# Mutating a minibinder against a Dyella response regulator

The target is a response regulator from Dyella.

Target sequence: MNRADVHALNIMAVPSIPLSCALVLEDDLPVAADLCDAIESEGLLTLLVSVNDSSGAVSLIRQDHLLAVAVVDISHPRSTTYAMMDLLRAEGVPTVCVSTDPSISLSGPYASLPLFTKPLDFCGLQRIMRDIAVKRGHEAALGGARSCG

Starting binder: SKEKLFKAFMKYFEDFKKKYLEYIEELYKNGGSDEEFKKAIEAFLKRAEKIFEIFEIVLEAAS

A model of the two together, with the target as the first chain:
């Protein structure tokens, strides 16, 4: 990676972790690859996590300023899926849900989360991801890069 | 701390690698086509490269 180009453009006053990543919780790897590509086209980096192997992800979710957003597959949710969603909520990570079941609805603490059904409308998903990334990047940039204008 | 963040990324990468290699092995065992196998390997390598890119950037920022 060329760090000099990053310094020259827009990170002169960026906080301690200058990049925002999206966490993608999806155990169907071809689908996960498509999700990651769509999210990366909006300028975020992606960290792919399987629901059944979430132990590595817990430490990363707890890292301040690492995750801008999470995309969680709730097609076949398990107790570990809900535990991960609880952790994301507790850590303040905005979460978007995806599912194969068009009749699924979210309830309780998850009722307000955006939900996309498969086969995915990647344009709609990308729009939401971009809006989240701009809002979080705009807040992070207020301390420095905005003074250039 | 930088060491704690490094350990978290290494644990994450081990979990990611295990999942992807299991998927590739399953494709092989289920008679996946050469094209499917090649695409899975390419996706693994592409994703691994991006993970190391994140890792380097995050560690640099933590110093």
């Amino acid at each position: 990676m060329n760090r000099a180009d990053v310094h020259a453009l827009n990170i002169m006053a960026v906080p301690s972790i200058p990049l925002s990543c999206a966490l993608v919780l999806e155990d169907d790897l071809p689908v996960a690859a498509d999700l990651c590509d769509a999210i990366e086209s909006e300028g975020l980096l992606t960290l792919l996590v399987s629901v059944n192997d979430s132990s590595g992800a817990v430490s990363l979710i707890r890292q301040d300023h690492l995750l801008a957003v999470a995309v969680v597959d709730i097609s076949h949710p398990r107790s570990t899926t809900y535990a991960m969603m609880d952790l994301l909520r507790a850590e303040g990570v905005p979460t978007v849900c995806v599912s194969t079941d068009p009749s699924i609805s979210l309830s309780g603490p998850y009722a307000s989360l955006p939900l996309f059904t498969k086969p995915l409308d990647f344009c709609g998903l990308q729009r939401i991801m971009r809006d989240i990334a701009v809002k979080r990047g705009h807040e992070a940039a207020l301390g420095g890069a905005r003074s250039c204008g | 701390s930088k060491e704690k963040l490094f350990k978290a990324f290494m644990k994450y990468f081990e979990d990611f690698k295990k999942k992807y290699l299991e998927y590739i092995e399953e494709l092989y065992k289920n008679g996946g086509s050469d094209e499917e196998f090649k695409k899975a390997i390419e996706a693994f390598l592409k994703r691994a490269e991006k993970i190391f890119e994140i890792f380097e950037i995050v560690l640099e920022a933590a110093s």

All structures and binding outcomes here are computed, not measured.

## Round 1: V58L

What happens to binding when the binder carries V58L?

Result: Binding probably stays level, and the starting binder remains the working design. On helix 2, V58 only grazes target L66, while the longer leucine rests against it. Binder F9 loses target L60, however, which may cancel the gain.

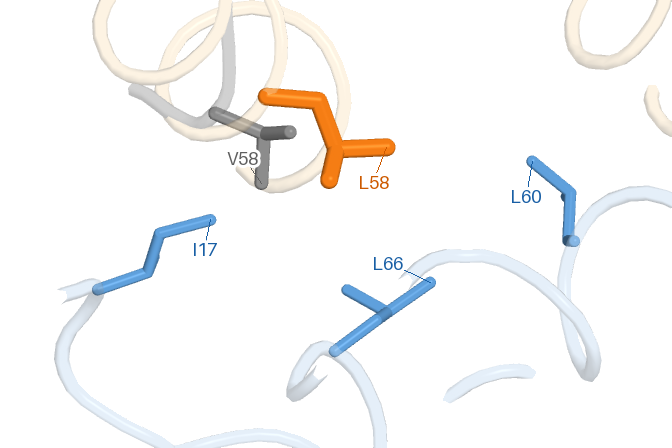
V58L near target I17, L60 and L66, with the old side chain gray, the new one orange and target residues blue. Dashes in these pictures mark polar contacts in a single prediction; the text follows the consensus of the predictions, so the two can differ.

## Round 2: K50N

Does K50N undermine what the working design already does well?

Result: No, it is predicted to build on it, and K50N is kept. K50, on helix 2, forms a salt bridge with target E40. The shorter asparagine hydrogen-bonds to E40 and to the target's T46 backbone, and touches its L45. The binder shifts, losing some helix 1 contacts, while its K46 takes over the salt bridge. The likely benefit is a new backbone bond without sacrificing the charge pairing.

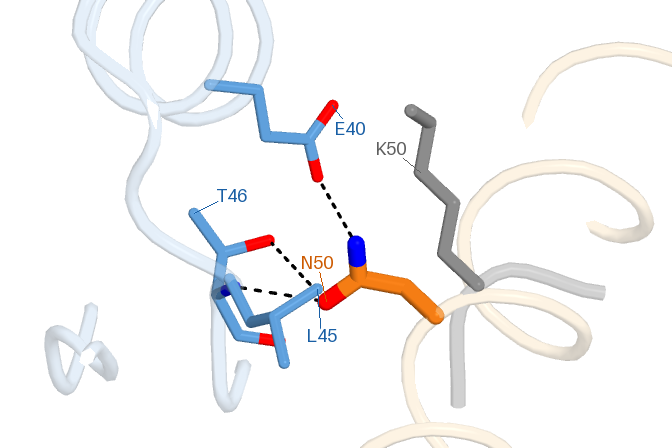
K50N beside target E40, L45 and T46.

## Round 3: R47H and I54L

Is the binder worse after R47H and I54L?

Result: Yes, it is predicted to bind far worse, and both are dropped. R47, on helix 2, forms salt bridges with target D37 and E40. Histidine, shorter and mostly uncharged, trades these for hydrogen bonds to target T46 and the L48 backbone. Leucine at 54 keeps target C21, L45 and L47 but loses L66. The lost salt bridges are a plausible cause, though neither mutation is isolated.

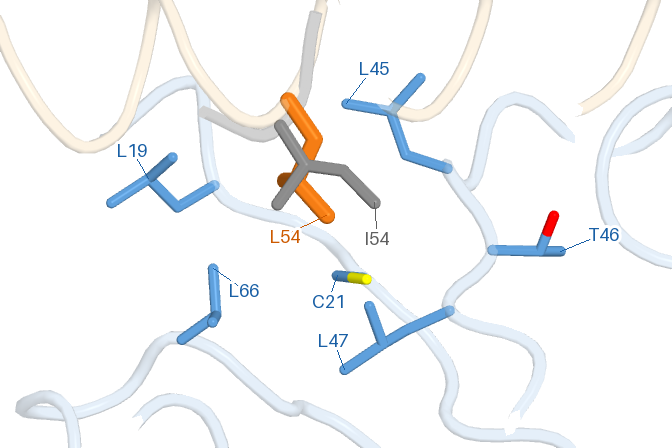
I54L among target L19, C21, L45, T46, L47 and L66.

## Round 4: N50L and A61P

How does binding respond to N50L and A61P?

Result: It probably deteriorates sharply, so neither is kept. The variant cannot be placed reliably on the target, leaving its contacts unknown. Leucine's side chain cannot make N50's hydrogen bonds, and proline may distort the end of helix 2, where A61 touches target I17. Either could be responsible.

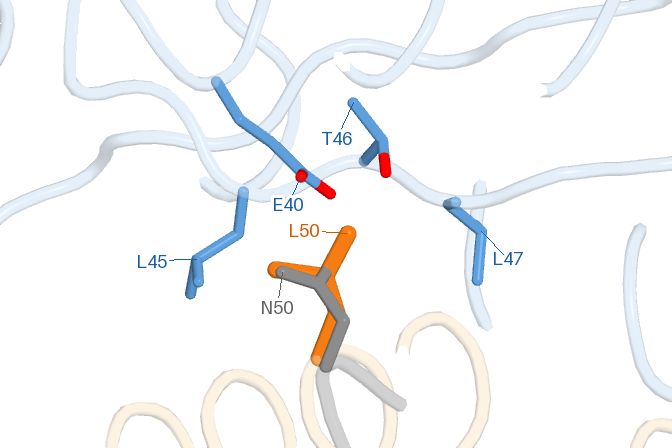
N50L near target E40, L45, T46 and L47, with the variant laid onto the earlier pose.

## Round 5: L5F and Y12H

Do L5F and Y12H undermine the working design?

Result: Yes, severely, according to the prediction, and both are discarded. Again no trustworthy binding arrangement emerges. On helix 1, L5 touches target Q63, while Y12 lies against target L47, L48, G56, A57 and L60 and hydrogen-bonds to the L48 backbone. A smaller, polar histidine may suit this greasy patch poorly, but the bulkier F5 could also contribute.

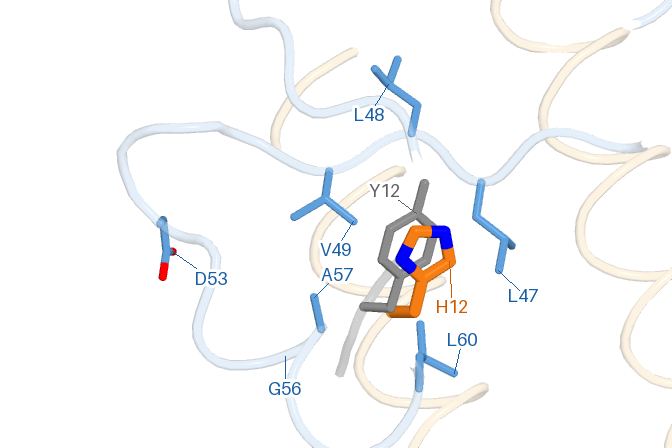
Y12H with target L47, L48, V49, D53, G56, A57 and L60.

## Round 6: I51A and I57Y

Is the binder worse for carrying I51A and I57Y?

Result: No, it is expected to bind better, and both join the working design. Position 51, on helix 2, has no lasting target contact before or after. I57 merely brushes target I17, P18 and L45, whereas tyrosine settles against target L19. Binder K19 also gains target D27. The ring's reach is an appealing explanation, but an indirect effect of I51A remains possible.

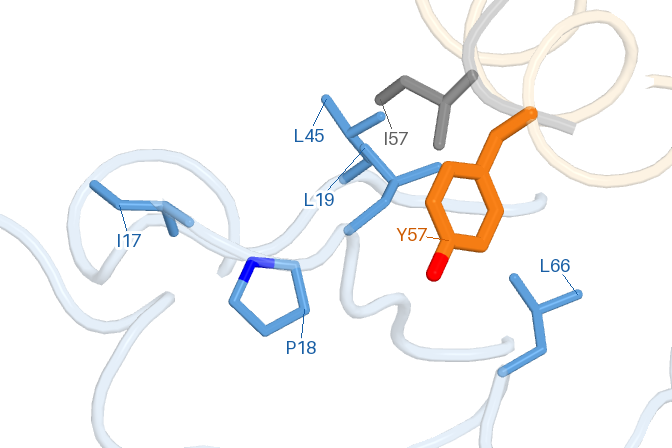
I57Y near target I17, P18, L19, L45 and L66.

## Round 7: D15W and E53I

What happens to binding with D15W and E53I?

Result: Binding probably deteriorates, and the pair is dropped. D15, on helix 1, sits close to the like charge of target D53. Tryptophan removes that repulsion and reaches target L48, V49 and S50. On helix 2, I53 touches target L19 and L45, just as E53 does. But the binder shifts: its K11 and Y12 lose target G56, and its N50 loses target L45. These losses may outweigh the new contacts.

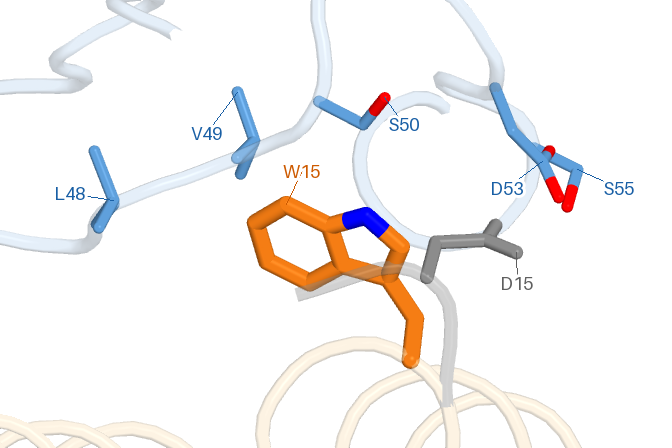
D15W near target L48, V49, S50, D53 and S55.

## Round 8: D15W

Does D15W alone undermine the working design?

Result: Yes, it is predicted to weaken binding, and it is not kept. Tryptophan again exchanges target D53 for L48, V49 and S50. Binder K11 and Y12 again lose target G56, and binder K19 loses target D27. D15W is thus enough to cause a setback here, perhaps because its large ring cannot fit without displacing its neighbors.

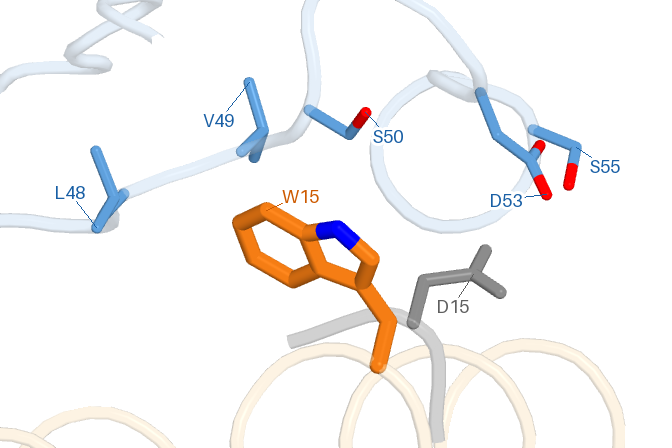
D15W with target L48, V49, S50, D53 and S55.

## Round 9: E53I and V58L

Is the binder worse after E53I and V58L?

Result: No, it is predicted to bind better, and both are carried forward. Isoleucine at 53 keeps target L45 but releases L19. Leucine at 58 keeps target Q63 and L66 but releases L60, and binder K46 loses its salt bridge to target E40. These contacts do not explain the gain. Removing a charge beside target leucines may help, but neither mutation is tested alone in this background.

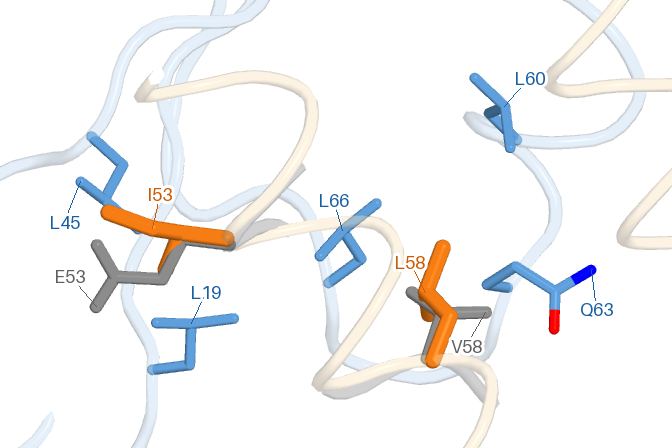
V58L and E53I near target L19, L45, L60, Q63 and L66.

## Round 10: R47Q

What does R47Q do to binding?

Result: Binding probably deteriorates, so R47 stays. Glutamine hydrogen-bonds to target T46 and the L48 backbone but gives up target C36 and the salt bridges to D37 and E40. Binder K46 regains target E40, which apparently is not enough. As with histidine in round 3, neutral hydrogen bonds seem a poor substitute for a positive charge facing this acidic helix.

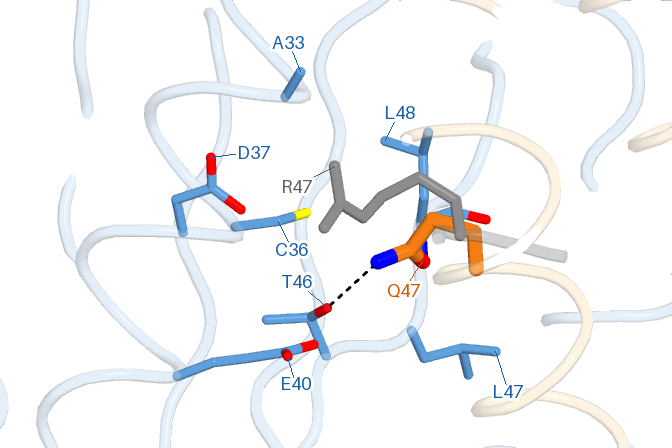
R47Q with target A33, C36, D37, E40, T46, L47 and L48.

## Round 11: Y20V and A43I

Do Y20V and A43I undermine the working design?

Result: Yes, the predicted loss is large, and both are dropped. Y20, on helix 1, covers target L29 and L48, while valine hardly reaches L29. On helix 2, A43 only skims target A33, while isoleucine presses against A33 and L29. The binder shifts, its K19 losing target L29 and its N50 losing target L45. Added bulk at 43 apparently cannot replace the ring, and may itself push the binder aside.

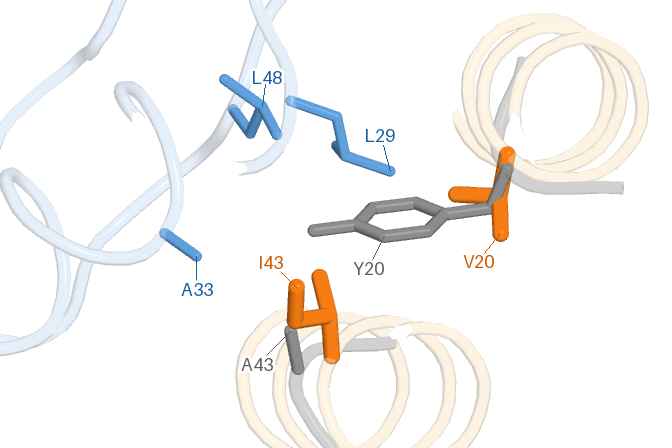
A43I and Y20V around target L29, A33 and L48.

## Round 12: D15W and K19N

Is the binder worse with D15W and K19N?

Result: Yes, it is expected to bind far worse, and neither is kept. Tryptophan leaves target D53 for V49 and S50, and binder K11 and Y12 once more lose target G56. K19, on helix 1, touches target L29 and forms a salt bridge with target D27. The short, neutral asparagine retains only faint contact with L29, plausibly adding to the cost of D15W.

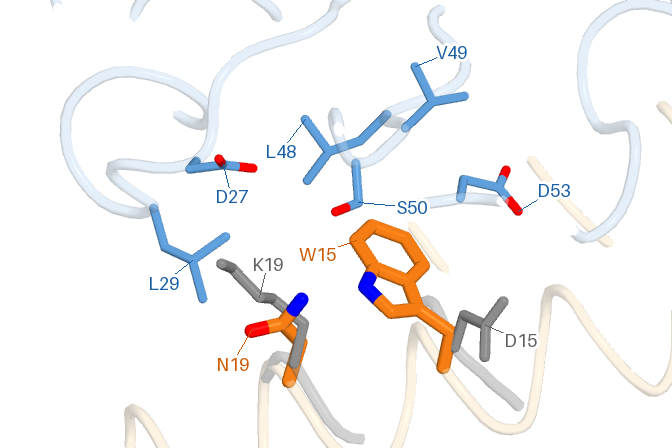
D15W and K19N near target D27, L29, L48, V49, S50 and D53.

## Round 13: Y12L and D15W

What happens to binding when the binder carries Y12L and D15W?

Result: Binding probably improves, and both enter the working design. Leucine gives up tyrosine's contacts with target L47, L48 and L60, including the backbone hydrogen bond, and sits against V49, G56 and A57. The binder shifts, and W15 spreads across target D27, L29, L48, V49 and S50. With D15 gone, binder K11 forms a salt bridge with target D53. Binder A8 gains target G56 and binder F16 gains target L48, although the K19 and K46 side chains lose target D27 and D37, respectively.

Every D15W variant retaining Y12 fares worse, so the smaller leucine plausibly makes room for tryptophan. Y12L alone is untested.

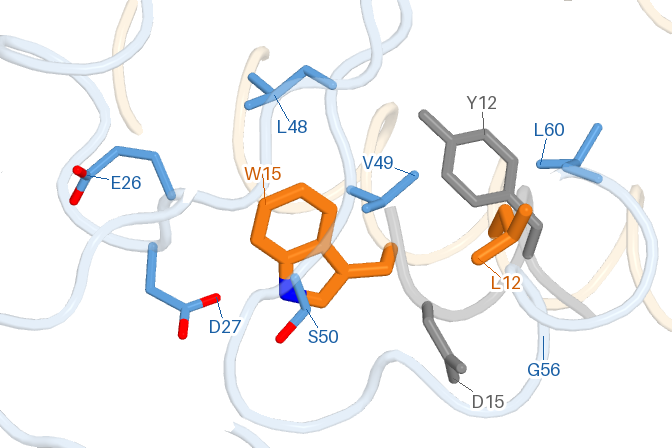
Y12L and D15W with target E26, D27, L48, V49, S50, G56 and L60.

## Round 14: L12F and W15Y

Do L12F and W15Y undermine the working design?

Result: Yes, they are predicted to undermine it badly, and both are discarded. Phenylalanine touches target L47 and V49 but loses G56 and A57. Of tryptophan's broad footprint, tyrosine keeps only target S50. The binder shifts, and its A8 and F16 lose their contacts. This fits a preference for a modest side chain at 12 beside a large one at 15, without separating their effects.

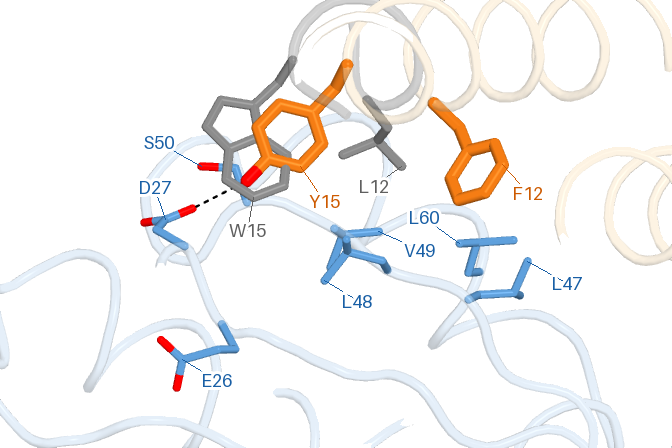
W15Y and L12F with target E26, D27, L47, L48, V49, S50 and L60.

## Round 15: F16L

Is the binder worse after F16L?

Result: Yes, it is predicted to bind worse, so F16 stays. Its ring, on helix 1, rests on target L48, which leucine scarcely reaches. Binder K19 regains target D27, but binder A8, K11 and L12 lose target G56, D53 and A57, respectively. The ring may therefore help seat the whole helix.

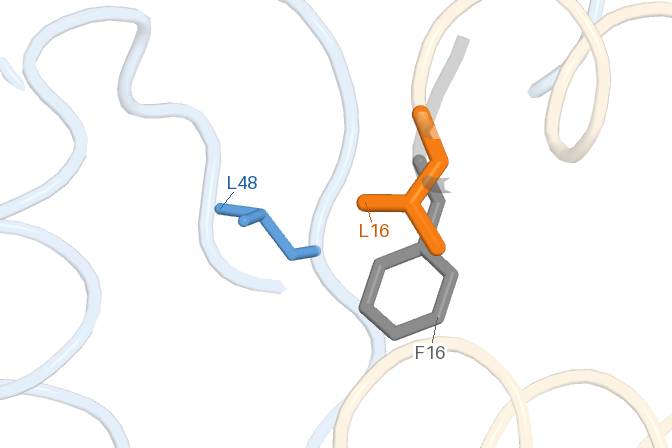
F16L beside target L48.

## Round 16: L5M and I54T

How does binding respond to L5M and I54T?

Result: It probably deteriorates sharply, and both are dropped. L5 just grazes target S59, while methionine reaches target L60, Q63 and L66. I54 sits against target C21 and L47, whereas threonine moves to L45 and T46, hydrogen-bonding to the T46 backbone. The binder shifts, its K11 losing target D53 and its Y20 losing target L48. Losing a hydrophobic anchor at 54 is plausible as the cause, but L5M may share the blame.

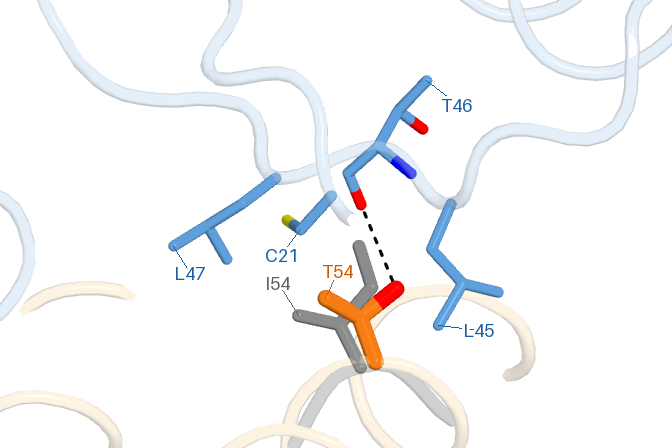
I54T near target C21, L45, T46 and L47, with the old binder laid onto the new pose.

## Round 17: L5V and A8G

Do L5V and A8G undermine the working design?

Result: No, the variant is predicted to keep pace, and the working design is unchanged. Valine, like leucine, only brushes target S59. Glycine loosens the contact A8 makes with target G56. This end of helix 1 seems to tolerate smaller side chains.

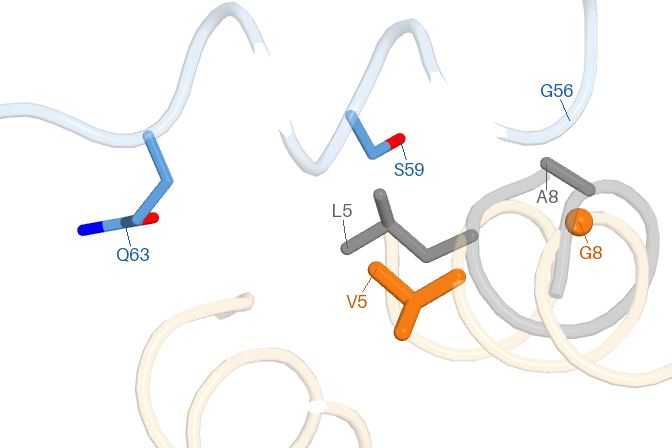
A8G and L5V near target G56, S59 and Q63.

## The final design

The best design is that of round 13, carrying Y12L, D15W, K50N, I51A, E53I, I57Y and V58L. It is predicted to bind far better than the start, with a confidently modelled interface.

Final binder: SKEKLFKAFMKLFEWFKKKYLEYIEELYKNGGSDEEFKKAIEAFLKRAENAFIIFEYLLEAAS

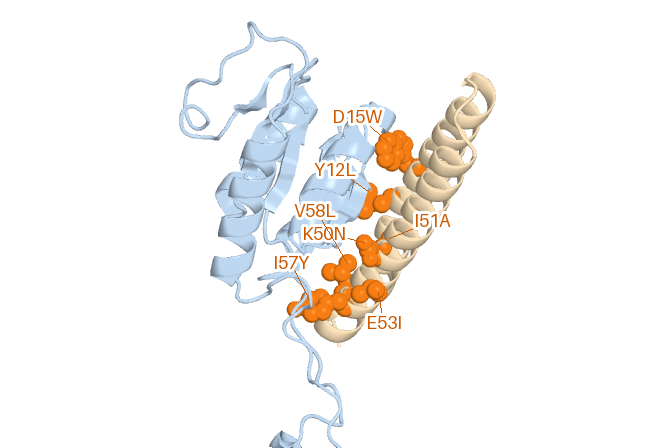
The final complex, with the target pale blue, the binder pale orange and side chains that differ from the start as orange spheres.

## What this target wants

On helix 1, the predictions favor a broad hydrophobic face over target L29, L48 and V49: tryptophan at 15 paired with leucine at 12, supported by the rings of F16 and Y20. On helix 2, they favor I54 against target C21 and L47, with I53 and Y57 at target L19 and L58 near target L66. Several of these preferences rest on paired mutations.

They also favor positive charges facing the target's acids, most clearly R47 at target D37 and E40, with K46 at target E40 and K11 at target D53. At 50, asparagine is preferred to lysine.

The predictions argue against neutralizing 47, shrinking the rings at 15, 16 or 20, and combining W15 with Y12. More tentatively, they disfavor shortening K19, a polar residue at 54 and proline at 61. New contacts tend not to pay when they unseat the ones already there.